# Substitutions in a nanobody directed at a Shewanella HPt domain

A lysine stood out on the helical binding site of the target, an HPt domain-containing protein from Shewanella. In the starting complex it met the nanobody's CDR3 loop in three ways: by packing, a hydrogen bond and a salt bridge. All structures and outcomes here were computed, with prediction taking the place of experiment.

Target sequence: MKNSPQILNPKIMRDLIGNDPTLIAQFKQDFVNQARSSLRELATHYNNREFKGLKQGAHFLKTSAKAIGAEEVTDKLQQLEFAAIEQDMAQCKQLIIQLKNALQSLIEVINS

Starting nanobody (VHH): QVQLQESGGGLVQPGGSLRLSCAASGFTSDAVILSWVRQAPGEGREWVSSILPAIDRKYYADSVKGRFTIARDNVKNTLYLLMDSLKSDDTAVYYCARLDLDTFQISWGQGTQVTVSS

Modelled complex:
Amino acid sequence: MKNSPQILNPKIMRDLIGNDPTLIAQFKQDFVNQARSSLRELATHYNNREFKGLKQGAHFLKTSAKAIGAEEVTDKLQQLEFAAIEQDMAQCKQLIIQLKNALQSLIEVINS
Amino acid sequence: QVQLQESGGGLVQPGGSLRLSCAASGFTSDAVILSWVRQAPGEGREWVSSILPAIDRKYYADSVKGRFTIARDNVKNTLYLLMDSLKSDDTAVYYCARLDLDTFQISWGQGTQVTVSS
């Protein structure tokens, strides 16, 4: 089996708090509240060619995604950080599109 | 290797206050979850509070919400837990923990005893 990033890895928090759902639920709620505005901010930075803003915005959302075990979203945000550092407009665009799709899938999993 | 050391525990009367500190040594980053976890005698560990410093988000267990405040001094690399309105049920060894979000490894302190007794 390939080591593919998961949409949501529930094991991330177990070592810290066991199976306590309260902390995980709070992180998930904060993530859902942030995702829409973060996508909008990333798209704005891309359209304005603001690579520092792209890097910082991707890092910000990546920290939240890591905290809830959203490995696919984390991976896309890490790649977007690198693409922003390299000022690679084509790759930034592709990664923002891929990130939007990954976030929609994640939000559906969180709300299911 | 990050090392964590708690301090500030002690004996306090019900209704009293304490401030716990957790000093971190070694290199630290904002890509962490910093937590307070407590363990009462004969019980399992109970999550108390967490902070995600990179996005300045704070989280509390229902049992402590409104009474405890988690805070981080970024300059001193020190995590605090301000405990007000203490109850006998708060008696426990309090541990700080650092989950590294790049490696997913957890570092634990050795704990500080908090005893709430009249």

Residues were numbered sequentially along each chain, without an antibody numbering scheme. Initially, binder I33, W47, F104 and I106 covered a hydrophobic patch formed by target I12, L16, I17, L23, F27 and A67. Binder Y59 hydrogen-bonded to target D30, while binder L101 and D102 held the lysine, K66. Each variant carried substitutions in the binder and was compared with the baseline, the best design up to that point.

## S35->Y

Introduced into CDR1, S35->Y was a predicted setback for binding. The serine had only grazed target L16, and with tyrosine the binder could not be placed reliably. There was probably too little room for an aromatic ring. The starting design remained the baseline.

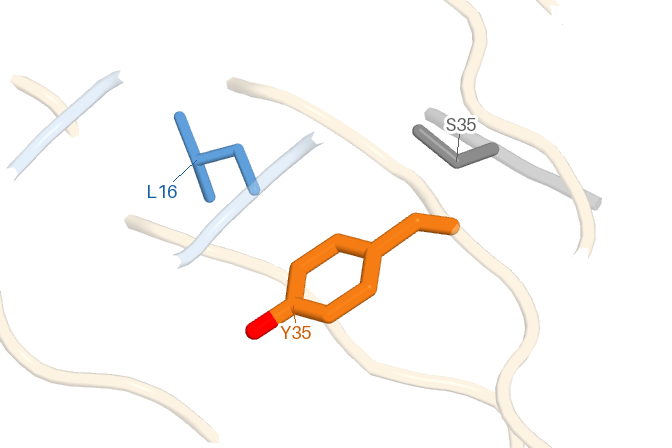
S35->Y near target L16, with the old side chain in gray, the new one in orange and the target in blue. Here and below, any dashes link polar atoms that lie close in one sampled model; the text counts only contacts that most of the models share.

## I33->Y

Following I33->Y in CDR1, the binder was predicted to bind more weakly. Isoleucine had rested against target L16, F27 and A67, whereas the variant had no dependable binding mode. This nonpolar surface seemed poorly suited to a larger side chain tipped with a hydroxyl, and I33 stayed.

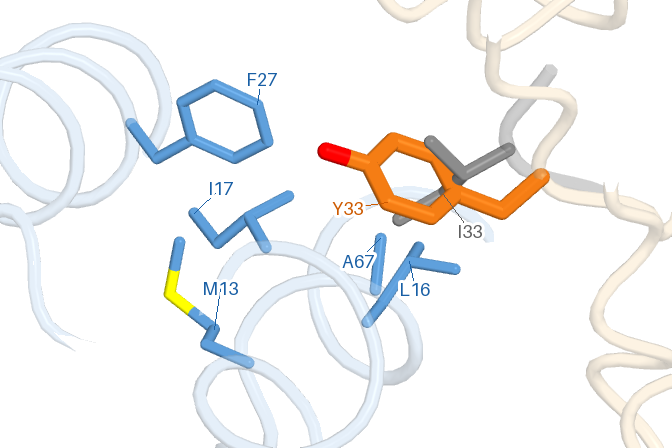
I33->Y among target M13, L16, I17, F27 and A67.

## L99->E and F104->Y

Put simply, L99->E with F104->Y made the modelled binder stick more tightly. In CDR3, L99 had scarcely reached target I12, while E99 lay against target L16, plausibly through its methylene groups. Y104 preserved the ring's contact with target I12 and added a hydrogen bond to the backbone of target K66, something a phenylalanine side chain cannot do.

Elsewhere, binder L101 gained target A67 and binder W47 lost target I17. The benefit could not be divided between the substitutions, and both entered the baseline.

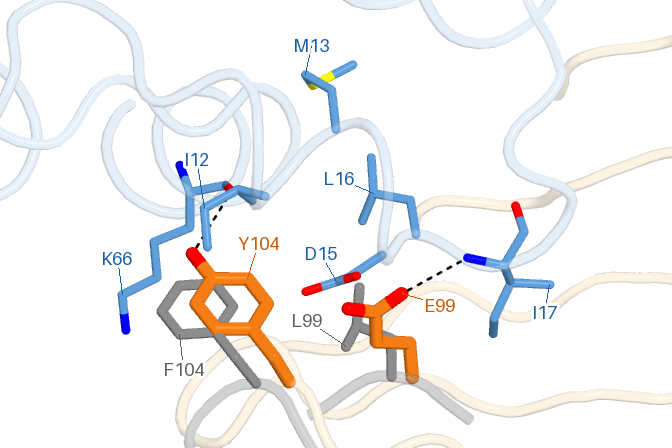
L99->E and F104->Y with target I12, L16, K66 and neighbouring residues.

## A54->F

The model suggested that A54->F in CDR2 left affinity lower than before. Alanine had just brushed target T63, while phenylalanine reached target Q34, F60 and T63. However, the binder shifted. Its W47 and I55 gained contacts, but its I33 lost target F27, its W47 lost target D20, and its Y59 stopped packing against target D30. The added bulk apparently cost more across the interface than it earned locally, so A54 was retained.

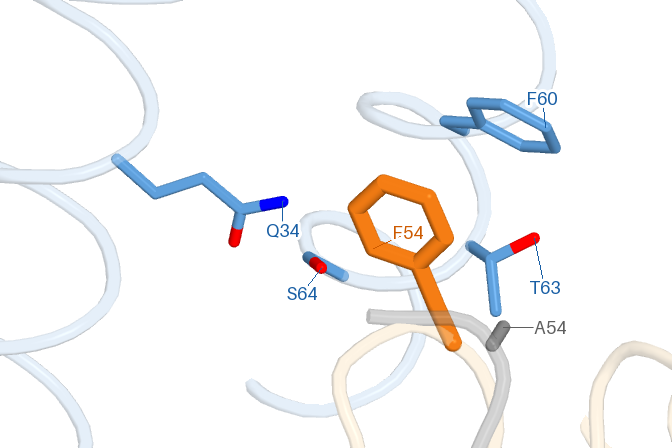
A54->F beside target Q34, F60, T63 and S64.

## V32->P

The computed interaction between the target and the V32->P variant benefited. Valine at this CDR1 position had made no lasting contact, but proline settled against target T63, K66 and A67. Its compact ring may have fitted the helix surface while stiffening the loop.

The binder shifted here too, bringing its W47, L52 and E99 against target I17, A67 and I12, respectively, and giving up some packing on target D20, L23 and F27. P32 joined the baseline.

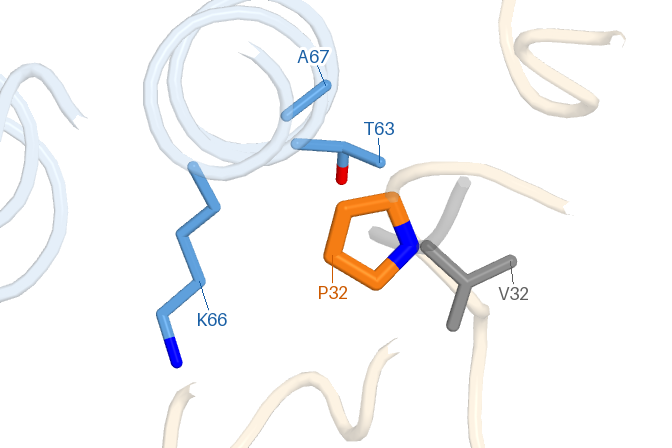
V32->P with target T63, K66 and A67, the old binder overlaid on the new pose.

## I55->H and R57->S

Introduced together into CDR2, I55->H and R57->S were a large setback for predicted binding. I55 had leaned on target Q34, and R57 had lightly touched target D30. No convincing complex emerged for the variant. Losing either aliphatic packing or a positive charge near the aspartate could have been responsible, and the pair was discarded.

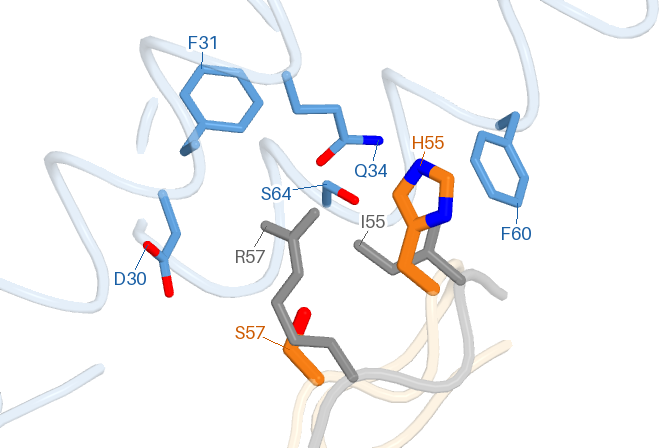
I55->H and R57->S near target D30, F31, Q34, F60 and S64.

## P32->I and Y104->L

Following P32->I and Y104->L, the binder was expected to bind far more weakly. In the baseline, P32 contacted target T63, K66 and A67, and Y104 now lay against target K66 and E71. With both rings replaced, the binder's placement became uncertain. This variant alone could not show whether CDR1 or CDR3 had suffered more, and the baseline stood.

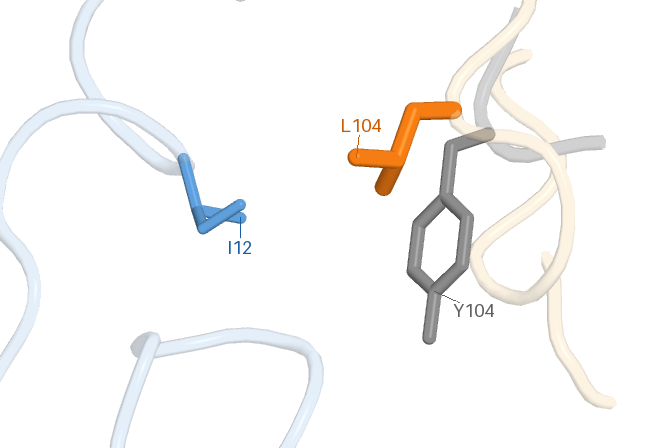
Y104->L near target I12, with the old binder overlaid on the new pose.

## D30->S and A54->L

Put simply, D30->S with A54->L made the binder stick much less tightly in the prediction. The binder's own D30, in CDR1, had hydrogen-bonded to target H59, and its A54 had sat against target T63. The variant found no well-defined position. Serine may have been too short to reach the histidine, or leucine too bulky, as phenylalanine had seemed at position 54. Neither was kept.

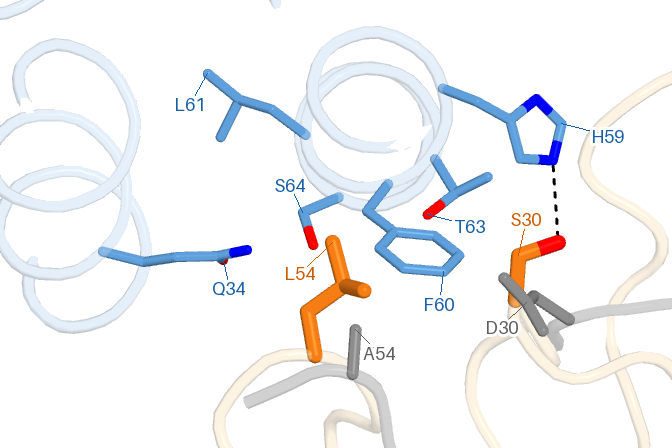
D30->S and A54->L with target Q34, H59, F60 and T63, the old binder overlaid on the new pose.

## I106->V

The model suggested that I106->V left affinity far lower than before. This CDR3 isoleucine had spanned target I12, D15 and L16, and no reliable complex was obtained with valine. Since valine is also hydrophobic and branched, the missing carbon pointed to a need for reach. I106 was retained.

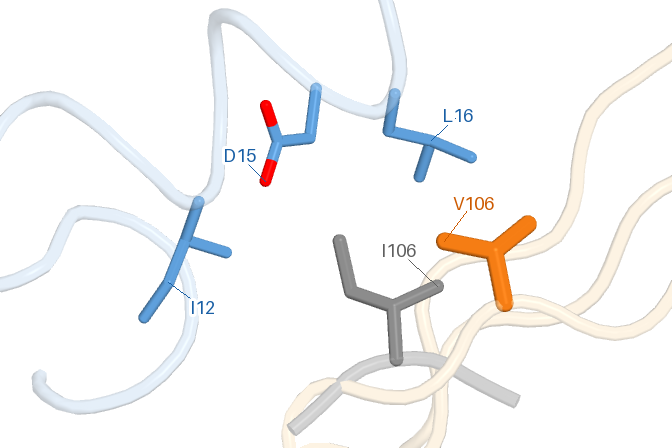
I106->V beside target I12, D15 and L16.

## P32->I alone

The predicted interaction between the target and the P32->I variant suffered greatly. Proline's fit against target T63, K66 and A67 gave way to an uncertain binding mode. This substitution was therefore damaging without Y104->L, whose own effect remained unknown. Like the original valine, isoleucine lacks proline's backbone constraint, which may explain why both fared worse. The baseline kept P32.

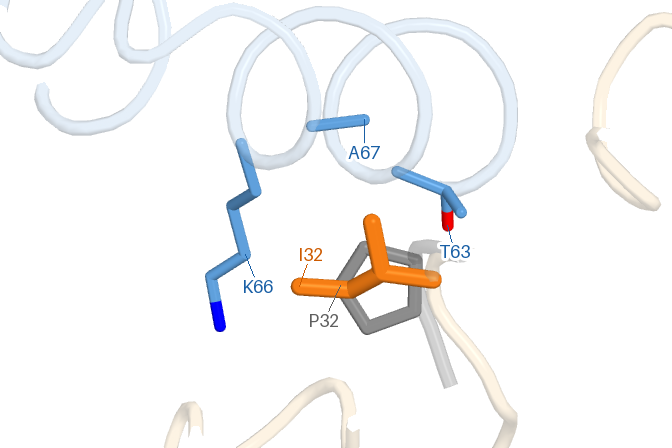
P32->I beside target T63, K66 and A67.

## D56->G

Introduced into CDR2, D56->G was an improvement for predicted binding. Neither residue made a persistent contact with the target, so contacts did not explain the gain. Glycine might have eased a turn in the loop or removed an unfavorable charge. G56 was carried forward.

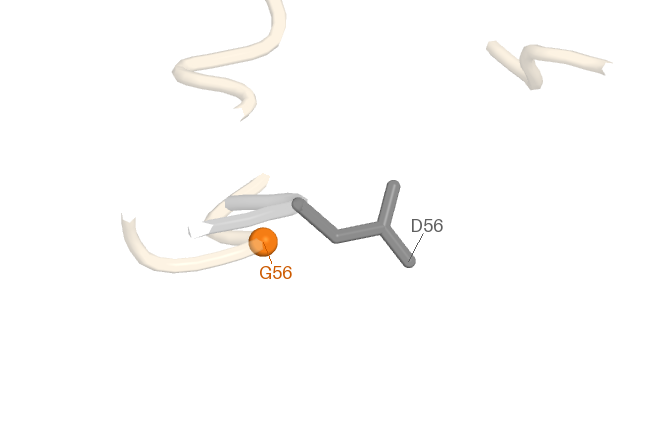
D56->G, with no target residue close enough to be drawn.

## T103->D

Following T103->D in CDR3, the binder was predicted to bind more strongly. Threonine had skimmed target K66, while aspartate had no consistent partner, so contacts again offered no explanation. Longer-range attraction to the lysine was one possibility. D103 became part of the baseline.

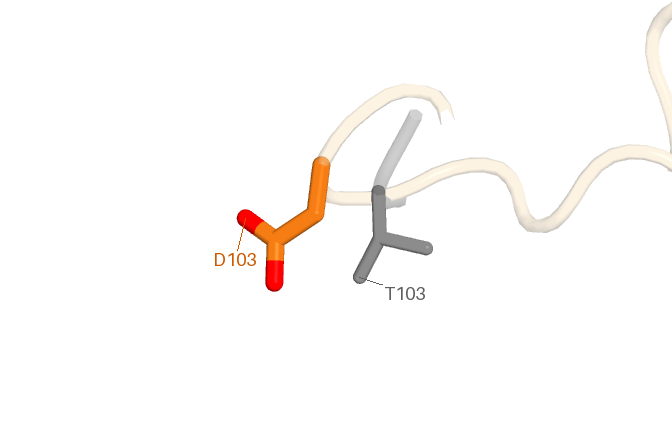
T103->D, with no target residue within drawing distance.

## I106->T

Put simply, I106->T made the modelled binder stick far less tightly. Where isoleucine had covered target I12, D15 and L16, threonine yielded no trustworthy arrangement. Threonine is both shorter and more polar, but the valine result suggested that shortening alone was enough to spoil the fit. The baseline was unchanged.

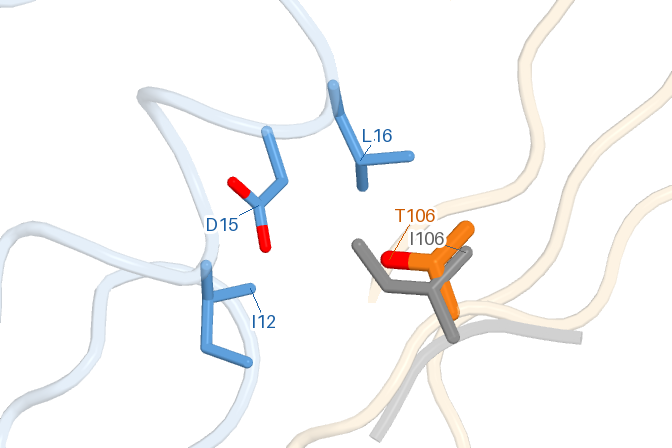
I106->T beside target I12, D15 and L16.

## Y104->F

The model suggested that the reversion Y104->F left affinity much lower. Tyrosine had contacted target I12, K66 and E71; phenylalanine kept the latter two but exchanged I12 for target T74. Binder L52 gained target F27, and binder Y59 lost its packing against target D30.

This comparison isolated the hydroxyl and showed that it mattered in this background. The earlier hydrogen bond to target K66 was not evident in this baseline, so the hydroxyl may have served by positioning the ring. Y104 stayed.

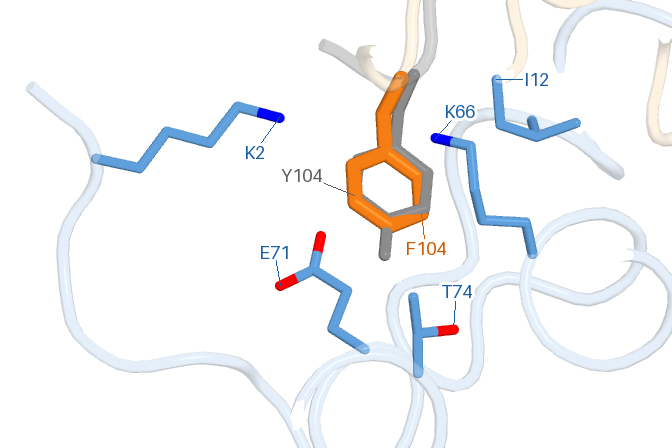
Y104->F among target K2, I12, K66, E71 and T74.

## L52->F and I55->S

The computed interaction suffered heavily in the variant carrying L52->F and I55->S. In CDR2, L52 had fitted against target S64 and A67, whereas F52 met target F27 and A67. Serine at 55 kept only a trace of isoleucine's contact with target Q34, although binder A54 gained target F60. Either crowding at 52 or lost packing at 55 could have caused the decline, and both substitutions were dropped.

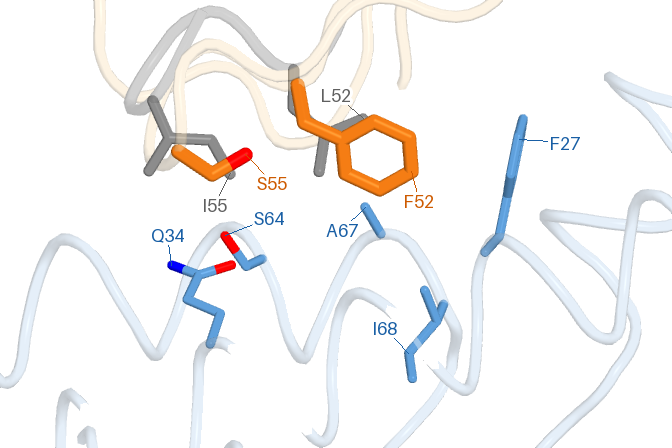
L52->F and I55->S with target F27, Q34, S64, A67 and I68.

## P32->I in the presence of G56 and D103

Introduced into the updated baseline, P32->I was again a large predicted setback. This time a defined complex formed, with isoleucine touching target T63 as well as proline's partners, K66 and A67. Other contacts appeared, including a hydrogen bond from the backbone of binder A54 to target Q34. Yet binder Y104 lost target E71, and binder I106 lost target I12. Proline, which was retained, may thus have helped to seat the binder well beyond CDR1.

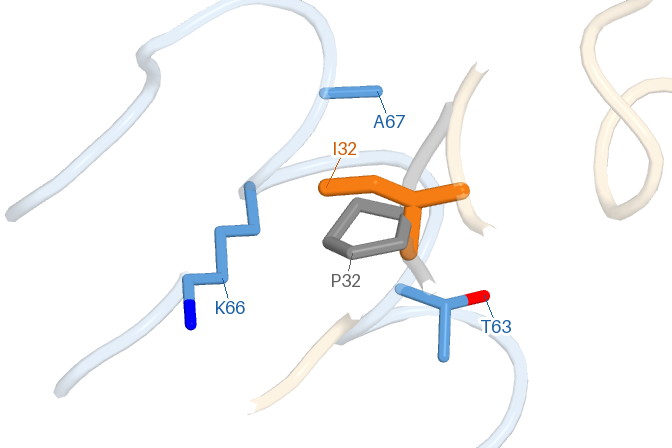
P32->I with target T63, K66 and A67.

## Y59->I

Following Y59->I in CDR2, the binder was predicted to bind far more weakly. Tyrosine had stretched across target Q26, F27 and D30 and hydrogen-bonded to that aspartate. Isoleucine, which has no hydroxyl, contacted target I17 and F27 instead.

CDR1 gained contacts, but binder W47, L52 and R57 parted from target L23, A67 and D30, respectively. The tyrosine probably anchored this side of the interface, and it was kept.

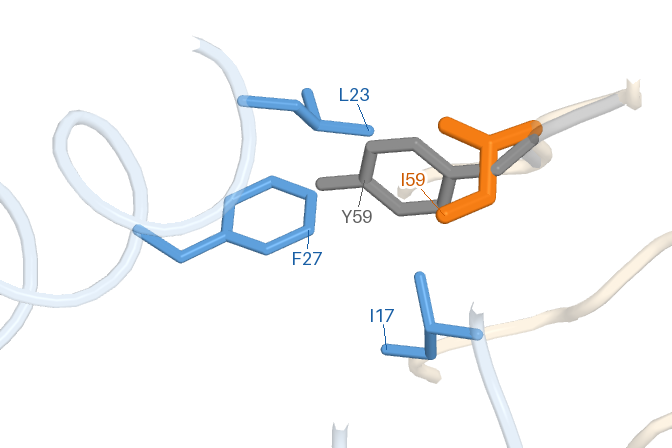
Y59->I near target I17, L23 and F27, with the old binder overlaid on the new pose.

## What the target favored

The best design combined V32->P, D56->G, L99->E, T103->D and F104->Y. It gave a confidently modelled interface and was predicted to bind far better than the starting nanobody.

Final sequence: QVQLQESGGGLVQPGGSLRLSCAASGFTSDAPILSWVRQAPGEGREWVSSILPAIGRKYYADSVKGRFTIARDNVKNTLYLLMDSLKSDDTAVYYCAREDLDDYQISWGQGTQVTVSS

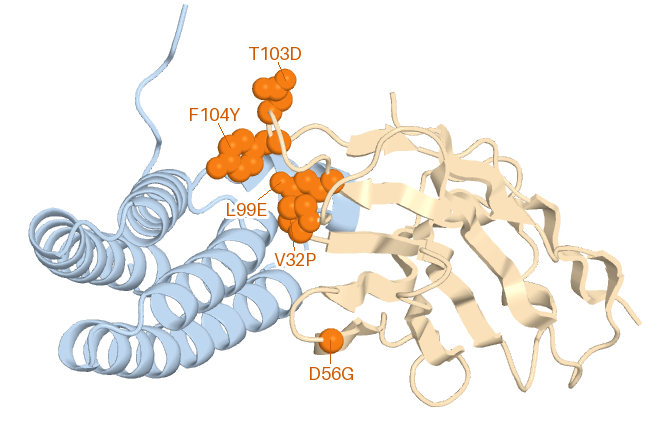
The whole final complex, with the target in pale blue, the binder in pale orange and side chains that differ from the start as orange spheres.

The predictions favored closely fitted nonpolar side chains over the target's hydrophobic patch. Binder I106 covered target I12 and L16, and binder I33 covered target L16 and A67, supported by the framework tryptophans W47 and W108. Around target K66, the preference was for proline at binder position 32 and tyrosine at 104, alongside a backbone hydrogen bond from binder L101. Tyrosine was also favored at binder position 59, where it combined packing against target F27 with a hydrogen bond to target D30.

Just outside the contact surface, the predictions favored glycine at binder position 56 and aspartate at 103. Binder D30, L52, I55, R57 and E99 all touched the target, but they had been changed only in pairs, so their individual importance remained open.

The predictions argued against large aromatic residues at binder positions 33, 35 and 54, shorter side chains at 106, valine or isoleucine at 32, and the loss of either interface tyrosine. Additional contacts were not enough to improve predicted binding, and even conservative substitutions could weaken it sharply.